Side-chain changes in a minibinder against bacterial acylphosphatase

The target is a bacterial acylphosphatase, with this sequence: MVKCLKIKIYGRVQGVSFRYFAKQKADELGLCGWARNENDGAVYIEAEGEEEKLKQFLDYCRQGPRWARIEKVDYEYGEKLKKYKNFGYEF

The starting design is a helical minibinder of 74 residues: QNPAEKLSKLMLKILRRKMKKAGFSKKDQKKYLKKFKKKVKAARKQAKGEKALMIMQTDAFDYVLNLIKRKAAQ

Structure prediction before any mutation:
Amino acid sequence: MVKCLKIKIYGRVQGVSFRYFAKQKADELGLCGWARNENDGAVYIEAEGEEEKLKQFLDYCRQGPRWARIEKVDYEYGEKLKKYKNFGYEF
Amino acid sequence: QNPAEKLSKLMLKILRRKMKKAGFSKKDQKKYLKKFKKKVKAARKQAKGEKALMIMQTDAFDYVLNLIKRKAAQ
């Protein structure tokens, strides 16, 4: 089942290439969406695709890239599909 | 010539120029430049290839540039 997952990741997560590695993982899993740094220091991600792959992506977000320290991961499923065509990152 | 090295040097120039225009102290300028250089060094340890390194350097640049902009706005 295709779903849209909204994820907010807290901790030492900005400036550690989180968005780059998230894109690599999303591409590997066949997910579309985007990742953004938030003003509060968090990383925000929307990922869209097969629910089983979204769960694997969420597990990756709990781990994070090498220099990240993950303190909390909040998530929820969106009400509507956004129909993203690729996975990108906003700067 | 090393494209990632050229890019990081250009990014350092841009950060320096923005801080000088915003009136940052020399102490604060050194602080933010050191933070950027440290993140570039970390990217070199992680990147698999030149293109990946350049993207990771851009992530570091975006992060530090935003810190500078917030500091300038107080």

All structures and binding outcomes described here are computed, not measured. The site on the target includes a loop from Gln14 to Ser17, followed by a helix bearing Arg19, Tyr20 and Phe21. Other loops contribute the aromatic residues Trp67, Tyr89 and Phe91.

The binder meets this site with two helices. From helix 2, Lys39 reaches target Gly15, while Ala42 and Gln46 rest against target Trp67. Helix 3 supplies the rest of the interface through Ala52, Ile55, Met56, Thr58, Asp59, Asp62 and Tyr63. Each design below makes one mutation in the running best, initially the starting design, and is compared with it.

The first design carries K39E, in helix 2. Think of it as a predicted downgrade to binding. Lys39 lies against target Gly15 and hydrogen-bonds to its backbone, whereas the glutamate variant cannot be placed reliably on the target. Lysine can donate a hydrogen bond to a backbone carbonyl and a carboxylate cannot, which may account for the loss. Lys39 stays.

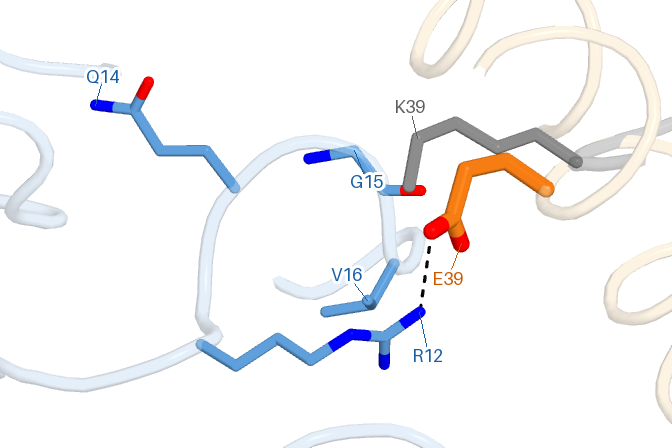
K39E, with the old side chain in gray, the new one in orange, and target Arg12, Gln14, Gly15 and Val16 in blue. In every panel, a dashed line is a polar contact in that particular model; some don't hold up in repeat predictions, and the text doesn't count them.

D62L, in helix 3, likely disfavors complex formation. Asp62 forms a salt bridge with target Arg19 and touches target Phe91. With leucine, no dependable model of the complex emerges. Leucine could in principle suit the aromatic ring, but it cannot pair with arginine, so the charge seems to be what matters here. The mutation is dropped.

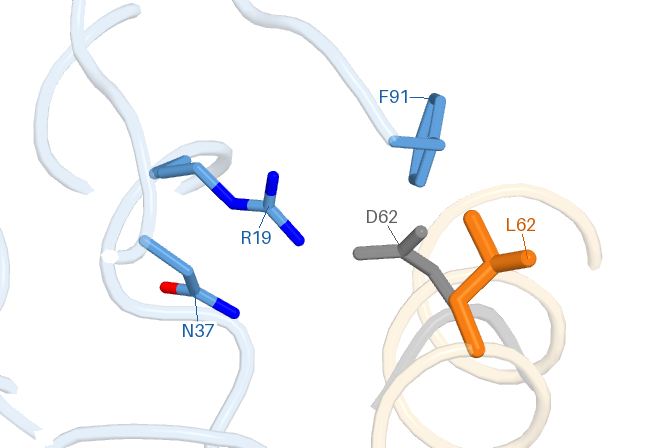
D62L beside target Arg19, Asn37 and Phe91.

After Y63N, one residue along, the predicted affinity for the target is much lower. Tyr63 lies against target Gln14 and Gly15, and the bound arrangement becomes uncertain with asparagine. Glycine leaves its backbone exposed to a flat ring, and a small amide probably cannot cover that surface. The starting design remains the running best.

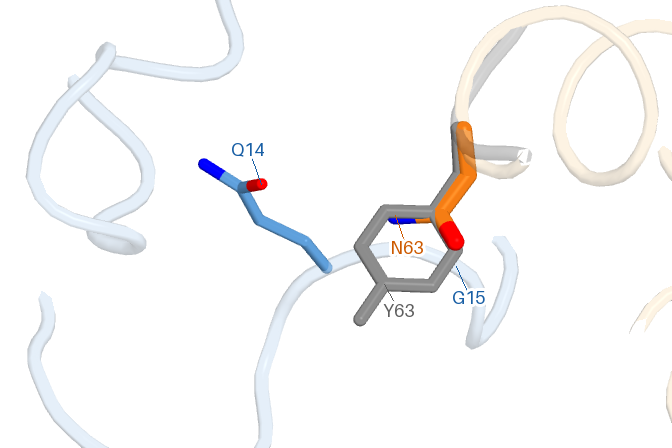
Y63N laid onto the earlier design's pose, with target Gln14 and Gly15.

Carrying K18F, in helix 1, the design is expected to be no different a binder from the running best. Neither lysine nor phenylalanine keeps a lasting contact with the target, which would explain why such a large chemical change has so little effect. Lys18 is retained.

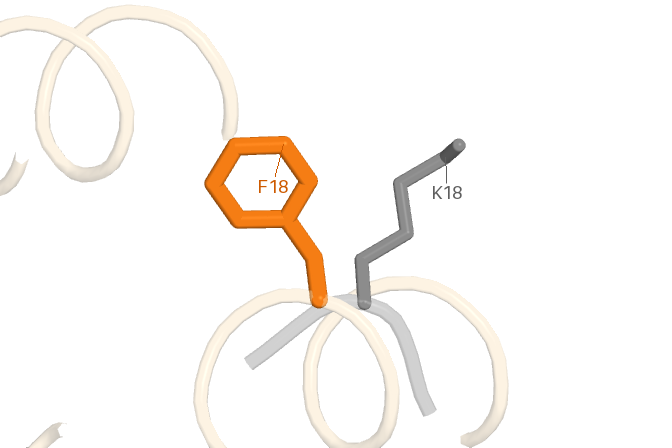
K18F, with no target residue close enough to be drawn.

The D62E variant is predicted to show stronger binding than the running best. Glu62 keeps both the salt bridge to target Arg19 and the contact with target Phe91. Nearby, binder Asp59 gains a hydrogen bond to the backbone of target Val16. A reasonable inference is that the longer acid preserves the charge pair, which leucine could not, while its extra methylene lets the helix settle better against the loop. This design becomes the running best.

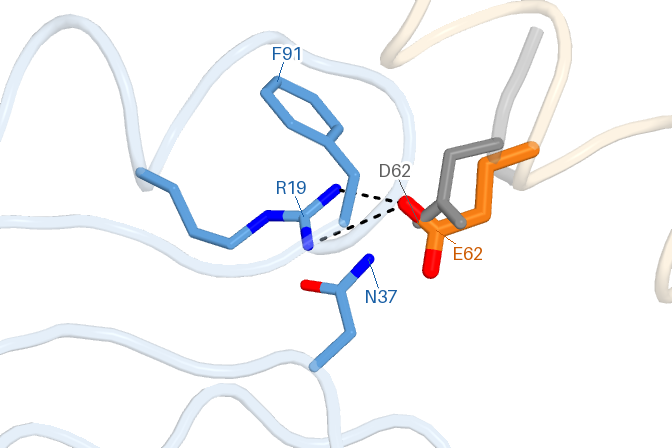
D62E beside target Arg19, Asn37 and Phe91.

Think of Y63D, in helix 3, as a large predicted downgrade to binding. The ring that covers target Gln14 and Gly15 is removed, and the variant has no trustworthy placement. Aspartate is short, like asparagine, and its charge is costly to shield from water, so it probably suits this patch poorly on both counts. Tyr63 stays.

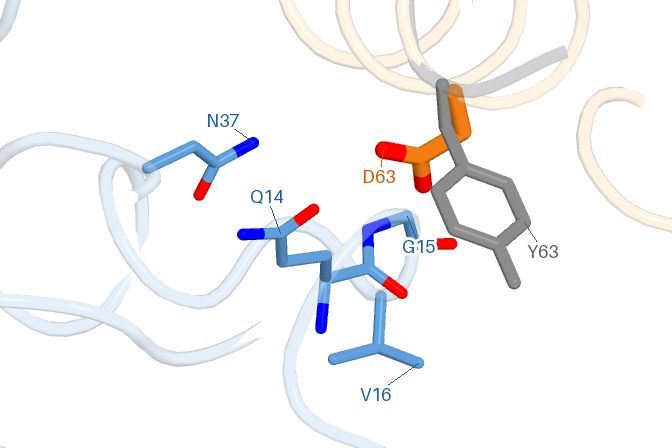
Y63D laid onto the earlier design's pose, with target Gln14, Gly15, Val16 and Asn37.

Y63R likely disfavors complex formation, and strongly so. Again the model cannot say what replaces the tyrosine's contacts with target Gln14 and Gly15. Arginine is large, so size alone does not seem to be enough: a flexible, charged chain is apparently a poor substitute for a rigid ring. The running best is unchanged.

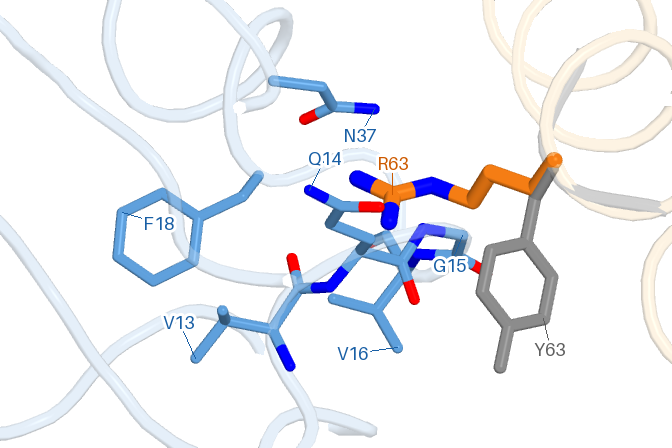
Y63R laid onto the earlier design's pose, with target Val13, Gln14, Gly15, Val16, Phe18 and Asn37.

After D59F, in the middle of helix 3, the computed affinity is much lower. In the running best, Asp59 hydrogen-bonds to the backbone of target Val16 and Ser17, forms a salt bridge with target Arg19, and touches target Gly15, Ser17 and Phe91. The phenylalanine variant yields no convincing complex. Backbone NH groups beside an arginine make a natural pocket for an anion, and a bulky hydrocarbon ring presumably leaves them unsatisfied. Asp59 is kept.

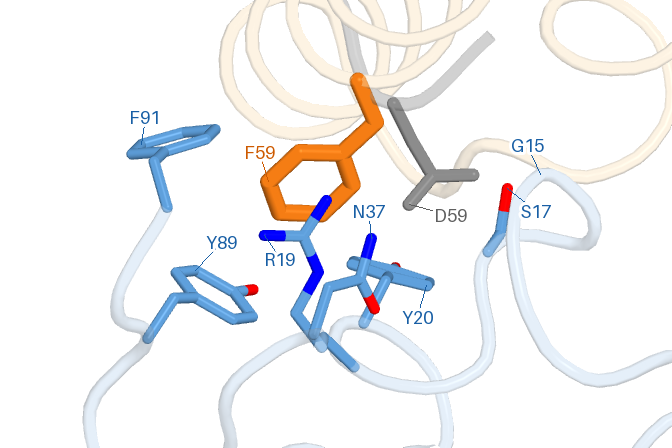
D59F among target Gly15, Ser17, Arg19, Tyr20, Asn37, Tyr89 and Phe91.

Carrying M56T, a helical turn earlier, the design is predicted to be a far weaker binder than the running best. Met56 nestles against target Tyr20 and Phe21, while the position of the threonine variant is unresolved. Methionine is long and pliable, and its sulfur interacts well with aromatic rings. Short, branched threonine likely cannot span the same surface, so the mutation is discarded.

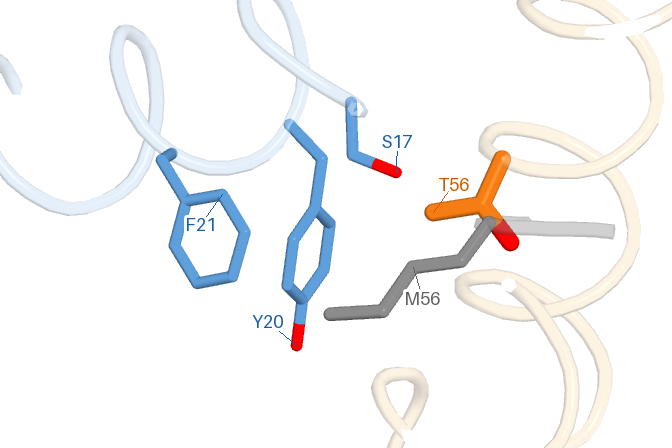
M56T beside target Ser17, Tyr20 and Phe21.

The K39Q variant is expected to show weaker binding than the running best. Gln39 still touches target Gly15, but the lysine's hydrogen bond to that backbone is gone. Together with K39E, this suggests that touching the loop is not sufficient, and that the reach or positive charge of lysine matters. Lys39 stays.

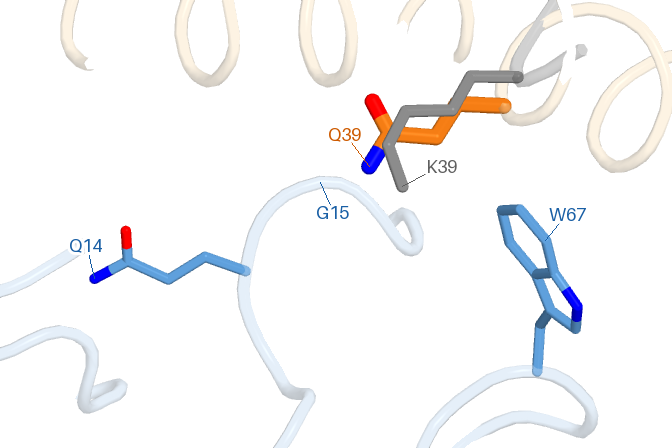
K39Q beside target Gln14, Gly15 and Trp67.

Think of T58L, in helix 3, as a large predicted upgrade to binding. Threonine and leucine both lean on target Phe91, so no new partner explains the gain. Leucine probably offers the ring a broader nonpolar surface, and it is also more comfortable in a helix than threonine is. The running best now carries D62E and T58L.

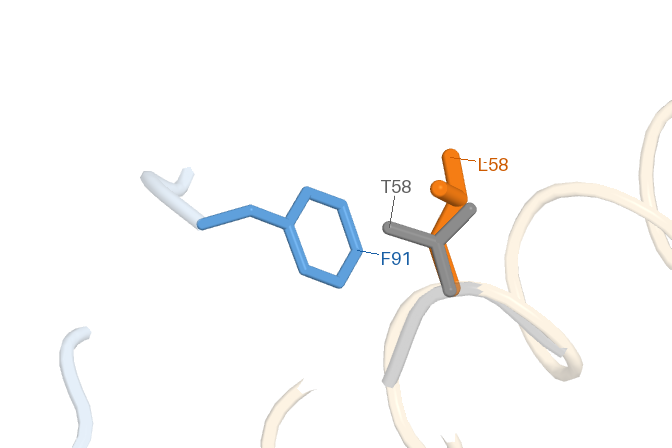
T58L beside target Phe91.

A42R, in helix 2, likely favors complex formation. Ala42 touches target Trp67, and so does Arg42. A long side chain can cover more of the indole than a methyl group can, and a positive charge is attracted to the face of such a ring, although this cation–π interaction is only an inference. A42R joins the running best.

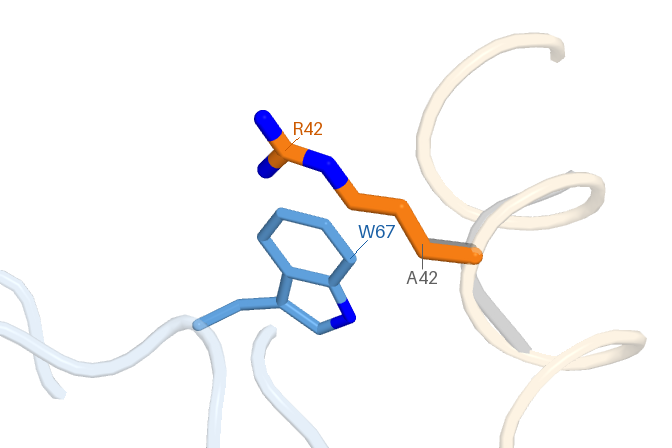
A42R beside target Trp67.

After Y63H, the expected affinity is about the same. His63 lies against target Gln14 and Gly15 just as tyrosine does. Unlike asparagine, aspartate and arginine, histidine is aromatic, which points to a flat ring as the useful feature. Note that those variants were made in earlier backgrounds, so the comparison is imperfect. With nothing gained, Tyr63 is retained.

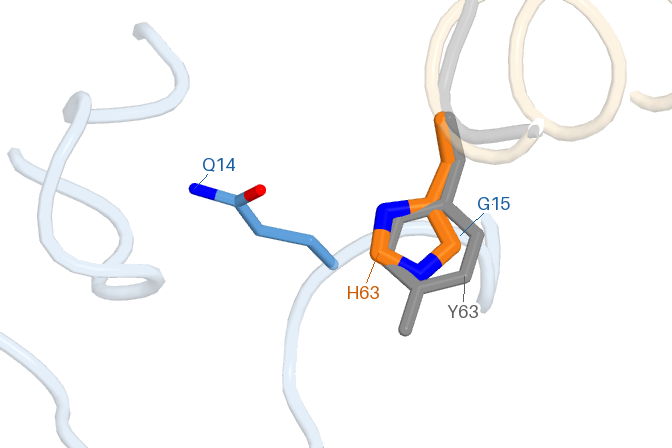
Y63H beside target Gln14 and Gly15.

Carrying E50S, near the start of helix 3, the design is predicted to bind about as well as the running best. Neither glutamate nor serine engages the target consistently, so the charge at this position appears to matter little. The mutation is not carried forward.

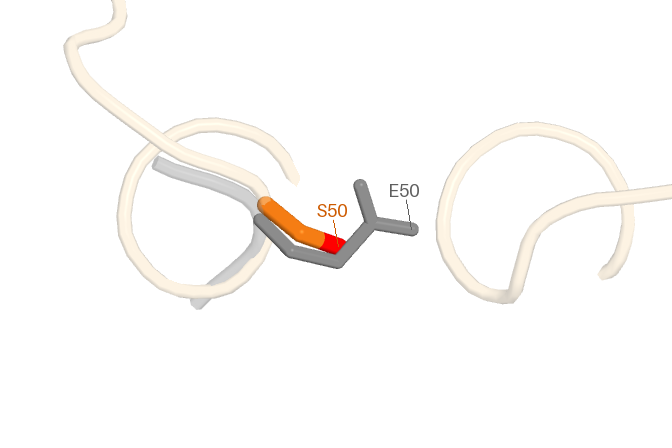
E50S, with no target residue near enough to be drawn.

The I55D variant, also altered in helix 3, is expected to bind more weakly than the running best. Ile55 sits against target Tyr20 and Tyr89. Aspartate gives up that packing and makes a hydrogen bond to Tyr89 instead. The new bond apparently does not repay the lost nonpolar contact and the cost of bringing a charge into the interface. Ile55 stays.

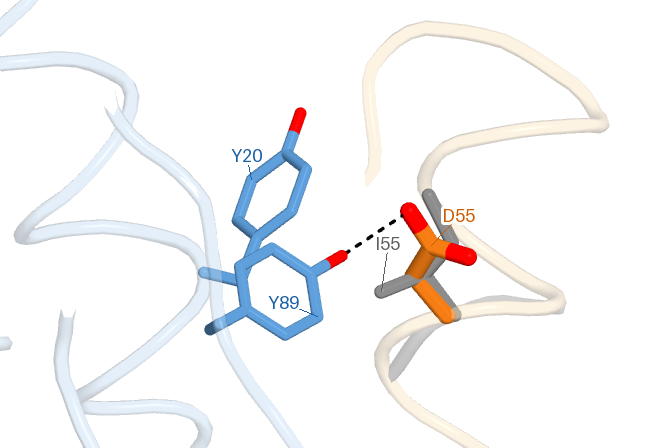
I55D beside target Tyr20 and Tyr89.

Think of Q46W, in helix 2, as a predicted downgrade to binding. In the running best, Gln46 contacts target Phe21, Arg66 and Trp67. Tryptophan keeps the last two but loses Phe21. The rigid indole may fit this corner less well than a slender, flexible glutamine, despite its greater surface. Gln46 is kept.

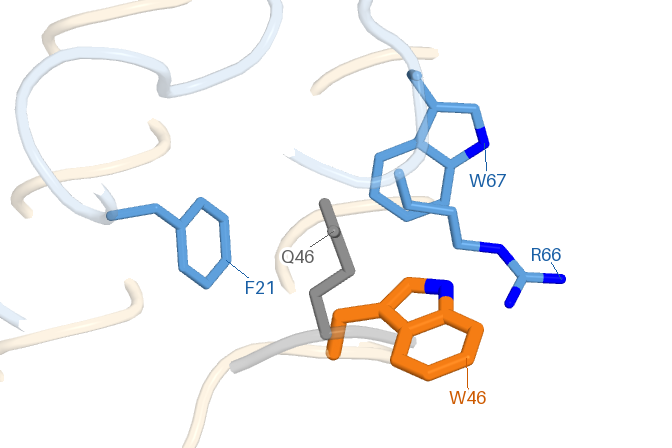
Q46W beside target Phe21, Arg66 and Trp67.

I55F likely disfavors complex formation. Phe55 retains the isoleucine's contact with target Tyr89 but loses target Tyr20. Elsewhere, binder Glu62 gains a hydrogen bond to target Asn37, and binder Asp59 loses its packing against target Ser17, which suggests that the ring nudges the helix. Both replacements at position 55 lose Tyr20, so shape seems to count as well as hydrophobicity. The mutation is dropped.

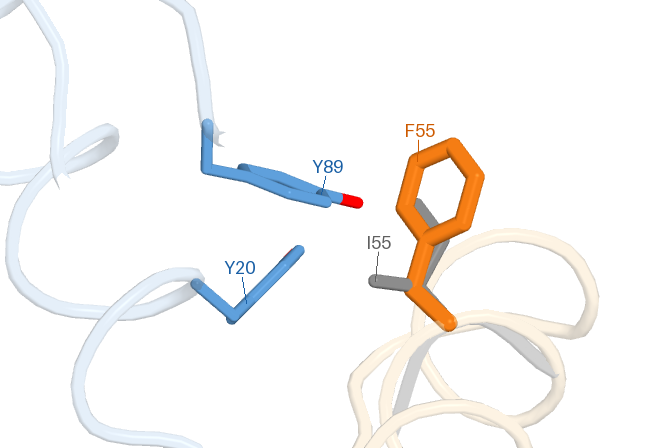
I55F beside target Tyr20 and Tyr89.

After R42D, the predicted affinity is lower. Asp42 still touches target Trp67, as arginine does, so the contacts alone do not explain the drop. A short anion is probably a poorer partner for the electron-rich indole than a long cation, in keeping with the reading of A42R. Arg42 stays.

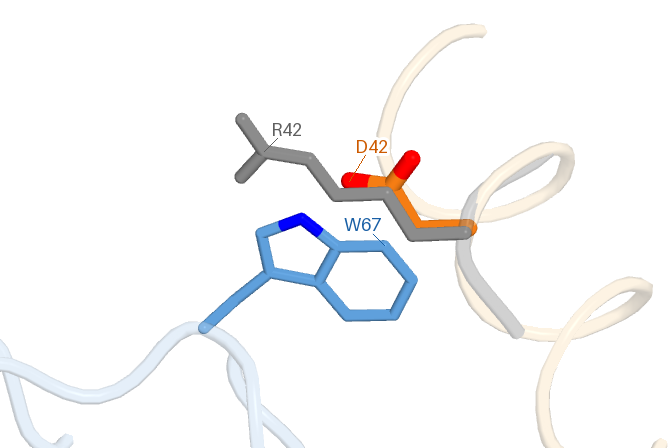
R42D beside target Trp67.

The best design overall carries A42R, T58L and D62E. It is predicted to bind far better than the starting design, and its interface is modelled with confidence. Its sequence is: QNPAEKLSKLMLKILRRKMKKAGFSKKDQKKYLKKFKKKVKRARKQAKGEKALMIMQLDAFEYVLNLIKRKAAQ

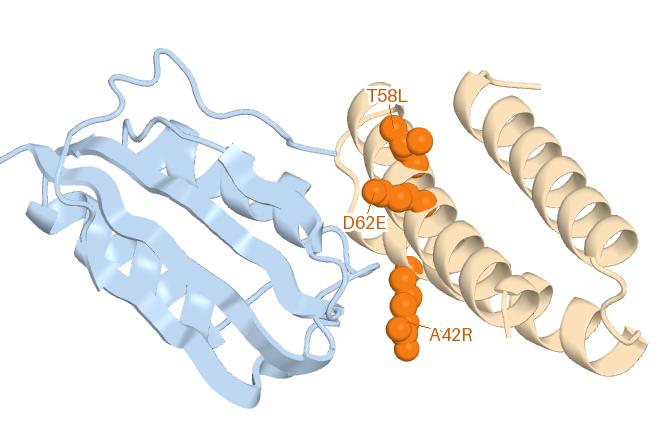
The final complex, with the target in pale blue, the binder in pale orange, and the side chains changed by A42R, T58L and D62E as orange spheres.

What, then, does this target want from a binder? At the polar center, the predictions favor acidic side chains: binder Asp59 to meet target Arg19 and the backbone of Val16 and Ser17, and glutamate in preference to aspartate at binder position 62 to pair with the same arginine. Around target Gly15, they favor lysine at binder position 39 as a hydrogen-bond donor and a flat ring, tyrosine or histidine, at 63.

Against the target's aromatic residues, the predictions favor side chains of matching shape. Binder Met56 covers target Tyr20 and Phe21, binder Ile55 spans target Tyr20 and Tyr89, and binder Leu58 meets target Phe91, giving the largest single predicted gain. At target Trp67, they favor binder Arg42 alongside Gln46.

The predictions weigh most heavily against a bulky nonpolar ring at binder position 59, a short polar residue at 56, and loss of the ring at 63. They also argue against acids at 39, 42 and 55, glutamine at 39, leucine at 62, and large aromatics at 46 and 55. The mutations at 18 and 50, which make no lasting contact with the target, leave predicted binding about where it was.